A lone phenylalanine sits on a strand near one end of this stretch of bacterial serine acetyltransferase, beside a loop carrying an arginine, an aspartate, two prolines and a tyrosine. The binder facing this surface is an antibody Fv with a heavy chain (HC) and a light chain (LC).

The target: MKNVQEALLAPVIGDHVDIGAGAKIIGNITIGEHALIGANAVVTRDVPPYAIVAGIPAKVIGFTQKAGQ

The starting design: VH: QVQLQQSGPELVKPGASVKMSCKASGYTFTEYYIGWVKQRTGQGLEWIGEILPNPDKAYYNEKFKDKATLTADKSSNTAYMQLSSLTSEDSAVYFCARALSPEDWPLAYWGQGTTVTVSS VL: DIELTQSPASLSASVGETVTITCRASGNINDRLAWYQQKQGKSPQLLVYKASTLADGVPSRFSGSGSGTQYSLKINSLQPEDFGSYYCQHAPVTKPKTFGGGTKLEIK

Predicted complex (target, then binder):
Amino acid sequence: MKNVQEALLAPVIGDHVDIGAGAKIIGNITIGEHALIGANAVVTRDVPPYAIVAGIPAKVIGFTQKAGQ
Amino acid sequence: QVQLQQSGPELVKPGASVKMSCKASGYTFTEYYIGWVKQRTGQGLEWIGEILPNPDKAYYNEKFKDKATLTADKSSNTAYMQLSSLTSEDSAVYFCARALSPEDWPLAYWGQGTTVTVSS
Amino acid sequence: DIELTQSPASLSASVGETVTITCRASGNINDRLAWYQQKQGKSPQLLVYKASTLADGVPSRFSGSGSGTQYSLKINSLQPEDFGSYYCQHAPVTKPKTFGGGTKLEIK
């Protein structure tokens, strides 16, 4: 993070995002619509729409197969 | 190596439609966004929109949502853009480009461009 | 939507000089900024992303900097092959990806 004011900005979470239990979403980042955040993932980077992310730090491991809810 | 091969130049009349192609090779087509960019002669770049080939989801610049239609064919690894109701304002070079990675979205790999000329 | 104002619109410089091109955003873009080089008649090429990360294969004389609403591209020790146009782009994951108006760099 570049400075303290930027570090205090909250994440922006898109519509229909599924967030697994214990996931942590950290920093001034954007989570795209219909993304799936795996359980216990630590998300520190922007997540594109329809992406499936998992791990520590979270990485894109796939995309949803259909435009889902 | 990542390559995007675009279809050839188009000469079209006002009011018509045109559909251009962007054939991808050298990577897994369904894992990356493909963006589309317009450049009129002597002008800057305009972002038209982008598409994720699976689940075949497109996002548009509001300026172009009634002008451009983005689609993808997973079986041929080809993205398409159709422009409708053409006017002289649509005469431009149109680029397709692939995002750098699934996680980083600036446009790293560019096609050679398709020139569209709309003449009355 | 975010608007990007590039300056200068054009500039001339000699080989060996250092030049700086600026890009101002109408609101905070949180380092979601890329820089592209376009030589006349060619496709754009990515130089910098996330404001300061140099793309693979780009010479180290290029550097990006800035934060918030103010960003810069610096070219140290200008080479003849650096002639062309430069564009900044706001590249967020879910919003329109707006380009700046461009800067034409001419080598004296």

Every structure here is computed, and every effect comes from comparing predicted interfaces, not from measurement. Numbering runs sequentially along each chain, with no antibody scheme.

At the start, the second HC binding loop lies against target Y50 and F63, while the third reaches target R45, P48 and V60. The LC meets target N28, T30 and D46.

Does HC W105→Y + LC K50→W help or hurt? Neither, by prediction. The smaller ring at HC 105 still rests on target P48, and LC 50 trades a positive charge near target R45 for a tryptophan that lies against it. Relieving that repulsion sounds useful, but the pair brings no net gain and is not kept.

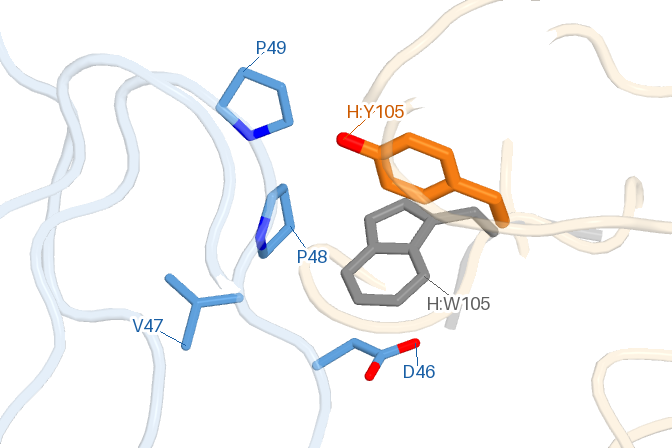
HC W105→Y beside target P48 and P49, with the old side chain in gray, the new in orange and target residues in blue. These views use one predicted model apiece and draw its polar contacts as dashes; the text counts only contacts that most of the models share.

Would HC L52→K compromise the binder's hold? Yes, the predicted hold weakens. The leucine sits against target F63, and with lysine the binder has no reliable modelled placement. A charged side chain is probably a poor substitute beside that greasy ring, and leucine stays.

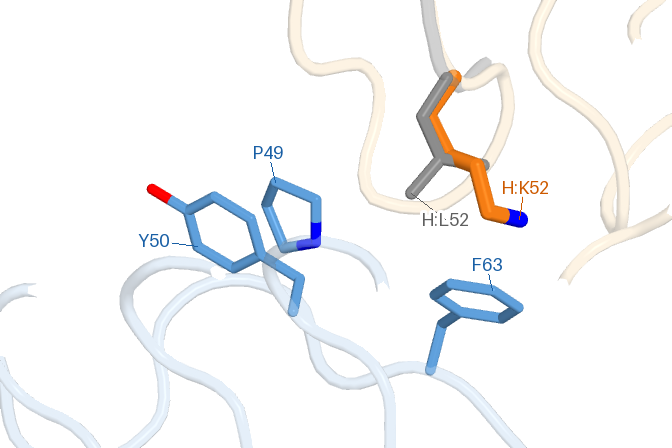
HC L52→K with target P49, Y50 and F63.

After LC N30→Y, does the binder attach better than before? No, it is expected to attach about as well. A hydrogen bond to target N28 gives way to a ring resting on target L9 and N28. The exchange appears even, so the starting design stands.

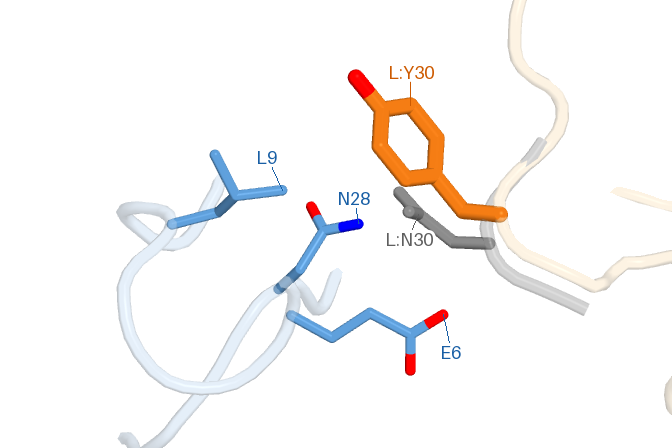
LC N30→Y with target E6, L9 and N28.

Put plainly, does HC E103→W help or harm binding? Neither, really, in the prediction. Glutamate touches target V60 and hydrogen-bonds to its backbone. Tryptophan loses that bond but spreads across target R45, D46, V47, V53, A58, K59 and V60. The wider footprint may only repay the lost polar contact, and glutamate remains.

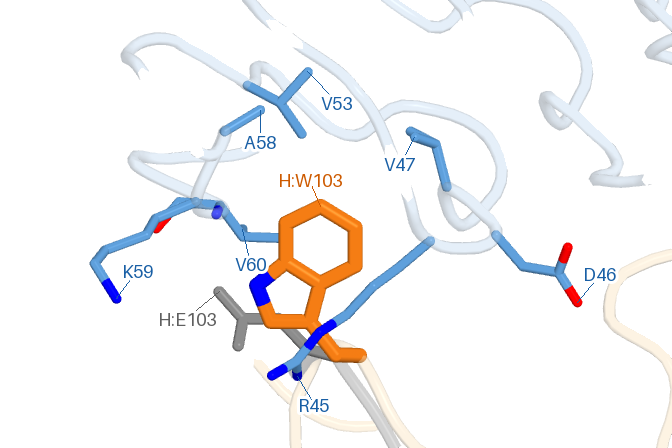
HC E103→W among target R45, D46, V47, V53 and A58 through V60.

If you were ordering a variant, would HC Y33→T + LC V93→L bind better or worse than the best design so far? Neither; computed binding is about the same. HC 33 gives up its hydrogen bond to the backbone of target P49, while LC 93 keeps target D46 and shifts from target T30 to P48. Both mutations could be mild, or they could cancel. Neither is carried forward.

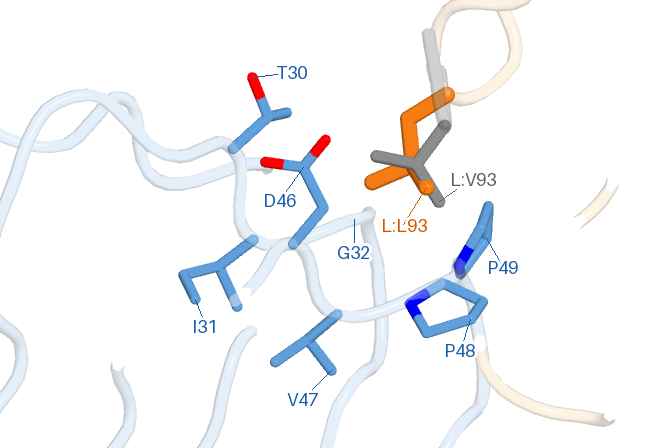
LC V93→L with target T30, D46 and P48.

Does HC D104→S help or hurt? It hurts predicted binding. The aspartate forms a salt bridge with target R45, and the serine variant cannot be placed on the target with confidence. Short, neutral serine cannot replace that charge pairing, which suggests the bridge helps anchor the loop. Aspartate stays.

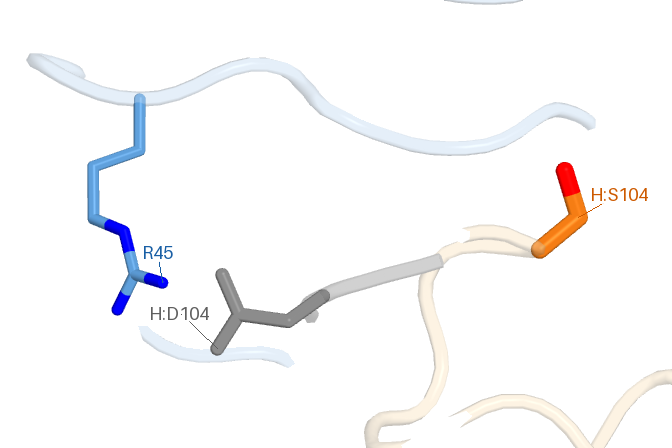
HC D104→S near target R45, with the variant laid onto the earlier design's pose.

Would HC P55→V loosen the binder's grip? Unlikely; the modelled grip tightens. Proline lies against target Y50 and K66, whereas valine meets Y50 and Q65. That small shift hardly explains the gain, though removing proline's backbone constraint may let the loop settle more comfortably. This variant becomes the best design so far.

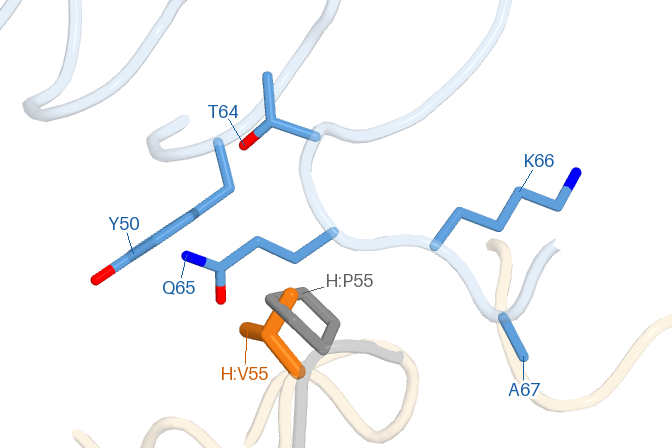
HC P55→V with target Y50, Q65 and K66.

Can you say whether HC T30→M + HC Y59→S makes the binder attach better? It does not; predicted attachment is poorer. HC T30 only grazes target F63, but HC Y59 hydrogen-bonds to target E33 and leans on E33 and P49. Neither replacement keeps a steady contact. The tyrosine has more to lose and is the likelier cause, though the pair cannot prove it. Both mutations are dropped.

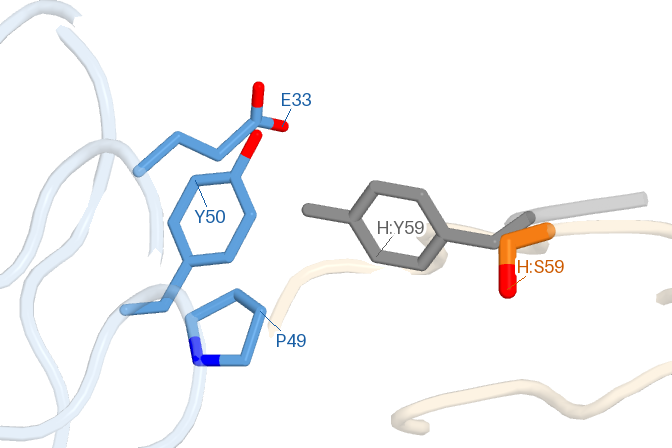
HC Y59→S with target E33, P49 and Y50.

In plain terms, does LC N30→Y + LC V93→Y help or harm? It harms computed binding and is set aside. Beforehand, LC N30 hydrogen-bonds to target N28 and LC V93 nestles against target T30 and D46; afterward, the binder's position is uncertain. Since LC N30→Y alone is neutral in the starting design, suspicion falls on LC 93, where tyrosine may be too bulky, or on the two rings together.

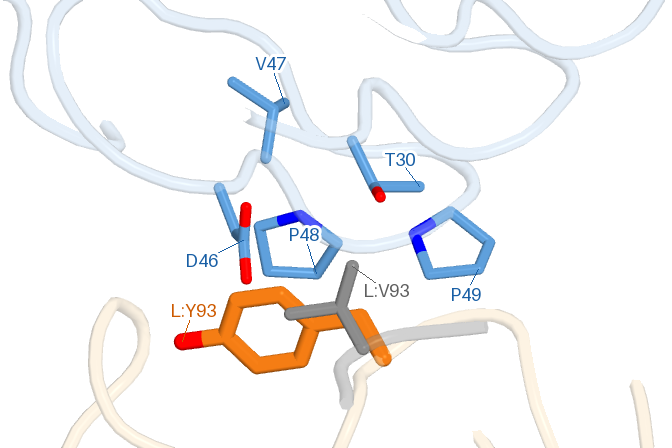
LC V93→Y with target T30 and D46 through P49.

Is HC P102→R + LC N30→S a better or worse variant to order? Better; predicted binding improves. HC 102 keeps its contacts, by now target V60 and F63, and adds a hydrogen bond to the V60 backbone. Serine at LC 30 preserves the bond to target N28, and HC E103 gains a salt bridge with target R45. The new polar contacts plausibly contribute, but neither mutation is tested alone here. Both are carried forward.

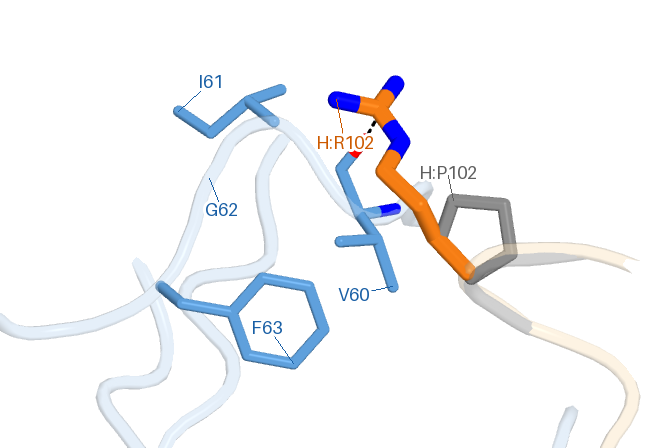
HC P102→R along target V60, I61, G62 and F63.

Does HC Y59→R + LC V93→N help or hurt? It hurts, and the predicted loss is large. Arginine loses the tyrosine's hydrogen bond to target E33 and merely brushes P49. Asparagine only skims target D46, P48 and P49, where valine sits snugly on T30, D46 and P48. Loosening neighboring patches at once may explain the size of the drop, and the pair is discarded.

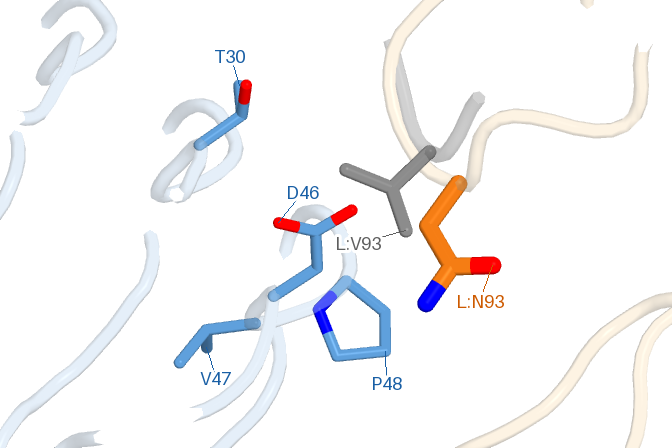
LC V93→N with target T30, D46, V47 and P48.

Would HC Y59→R + LC K50→Q compromise the hold on the target? Yes, the hold is expected to weaken. Arginine rests on target P49 but does not pair with E33, despite their opposite charges. Glutamine removes the positive charge near target R45 without making a lasting contact, and HC E103 loses its bridge to R45. Either mutation could contribute, and neither is kept.

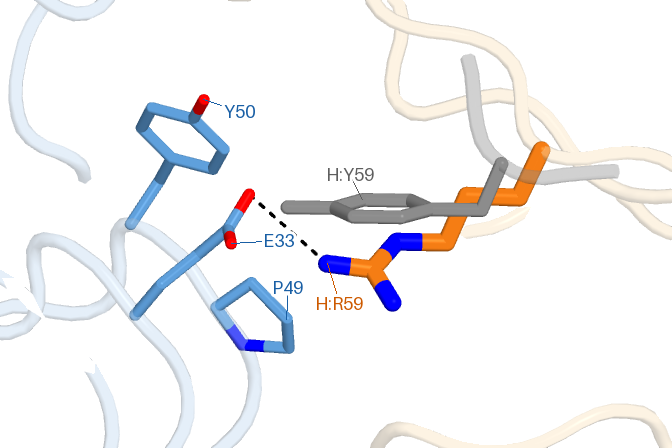
HC Y59→R with target E33, P49 and Y50.

With HC Y33→S + HC Y59→P, does the binder attach any better? No, it is modelled to attach less well. Both positions let go of the target, giving up hydrogen bonds to the P49 backbone and to E33. Elsewhere, HC K57 leaves target Y50, HC E103 loses target R45, and HC N54 loses its bond to the target T64 backbone. New contacts from HC N54 to target Q65 and from HC W105 to target F63 apparently cannot compensate. Both tyrosines stay.

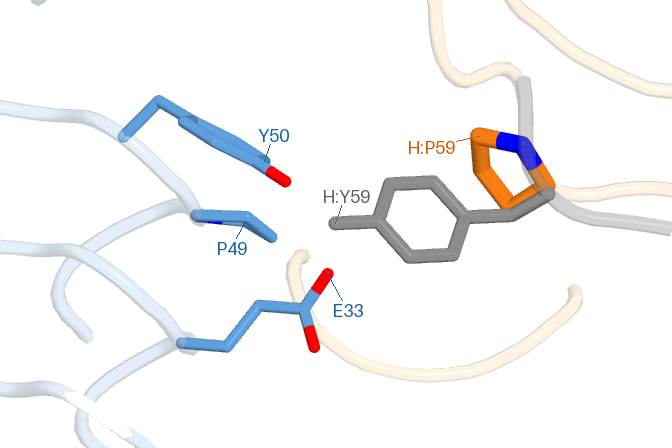
HC Y59→P with target E33, P49 and Y50.

Simply put, does HC N54→K + HC R102→Q help or harm binding? It helps, by prediction. Asparagine hydrogen-bonds to the backbone of target F63 and T64; lysine keeps the F63 bond and lays its longer chain against F63 and Q65. Glutamine at HC 102 stays on target V60 and F63 without arginine's backbone bond, and HC Y33 now also meets F63. Fuller enclosure of that ring may be the reason, though the credit belongs to the pair. Both join the best design so far.

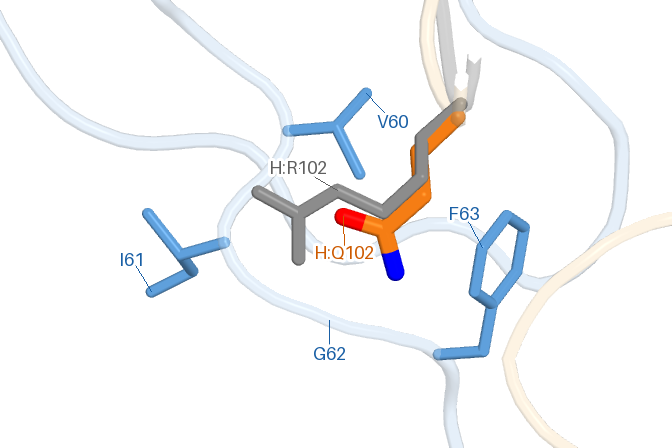
HC R102→Q along target V60 through F63.

Suppose you order HC V55→Q: should it bind better or worse? Better; computed binding improves. Valine offers only packing, against target Y50, Q65 and K66. Glutamine still lies against Y50 and K66 while hydrogen-bonding to target T64 and to the backbones of T64 and Q65. A flexible stem with an amide tip seems well suited to a loop with exposed polar groups. The mutation is kept.

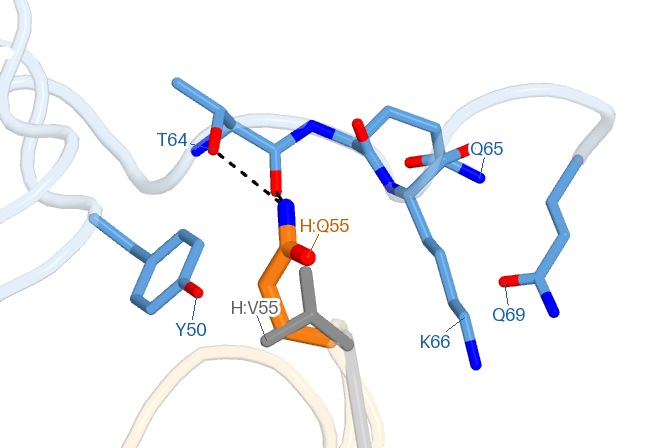
HC V55→Q with target Y50, T64, Q65 and K66.

Does the reversion LC S30→N help or hurt? Neither, as modelled. Both side chains hydrogen-bond to target N28, and a new bond from HC E31 to the target F63 backbone brings no evident benefit. Serine stays, although the tie hints that it matters little in its earlier pairing with HC P102→R.

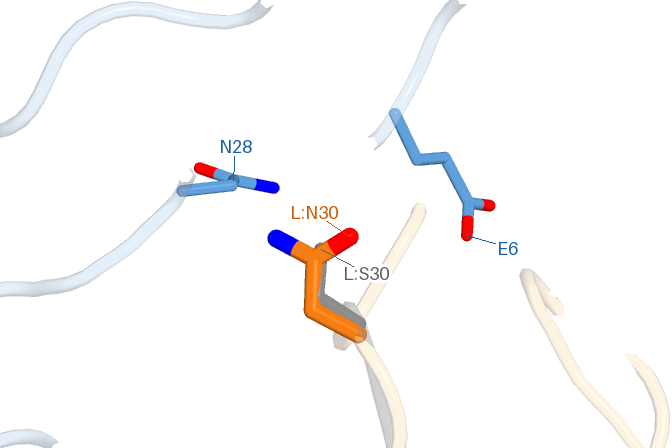
LC S30→N with target E6 and N28.

The best design overall carries HC N54→K + HC P55→Q + HC P102→Q + LC N30→S. It is predicted to bind far better than the start, with a confidently modelled interface.

Its sequence: VH: QVQLQQSGPELVKPGASVKMSCKASGYTFTEYYIGWVKQRTGQGLEWIGEILPKQDKAYYNEKFKDKATLTADKSSNTAYMQLSSLTSEDSAVYFCARALSQEDWPLAYWGQGTTVTVSS VL: DIELTQSPASLSASVGETVTITCRASGNISDRLAWYQQKQGKSPQLLVYKASTLADGVPSRFSGSGSGTQYSLKINSLQPEDFGSYYCQHAPVTKPKTFGGGTKLEIK

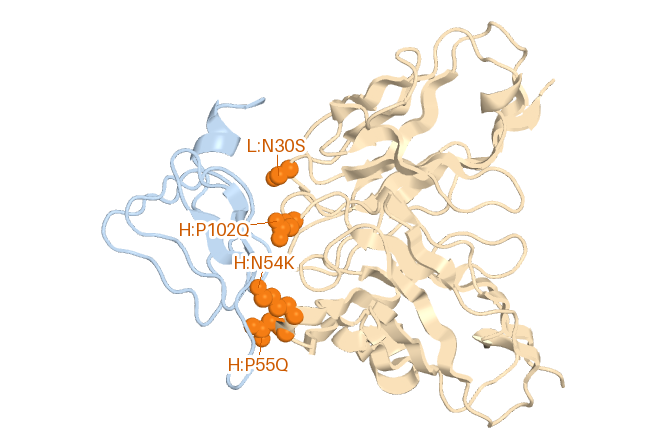
The whole final complex, with the target in pale blue, the binder in pale orange and side chains that differ from the start as orange spheres.

So what does this target want? The predictions favor surrounding target F63 with nonpolar surface, supplied by HC L52, HC Y33 and probably the stems of HC K54 and Q102. Along target F63 to K66, they favor long side chains with polar tips that can both pack and bond to the backbone. HC 55 is the cleanest example, with valine beating proline and glutamine beating valine.

Around target R45, the predictions favor negative charge, most clearly HC D104. HC E103 joins it in the final design, though tryptophan there is tolerated in the starting one. They also favor tyrosine at HC 59, spanning target E33 and P49: every variant that replaces it fares worse, albeit always alongside another mutation. LC 93 appears to suit a modest aliphatic side chain, and HC 105 offers an aromatic ring to target P48. LC R32 pairs with target D46 but is never varied, while LC 30 accepts several residues.

The changes to avoid, by these predictions, are lysine at HC 52, loss of the charge at HC 104 and, less certainly, loss of the HC 59 ring or a bulky or polar residue at LC 93.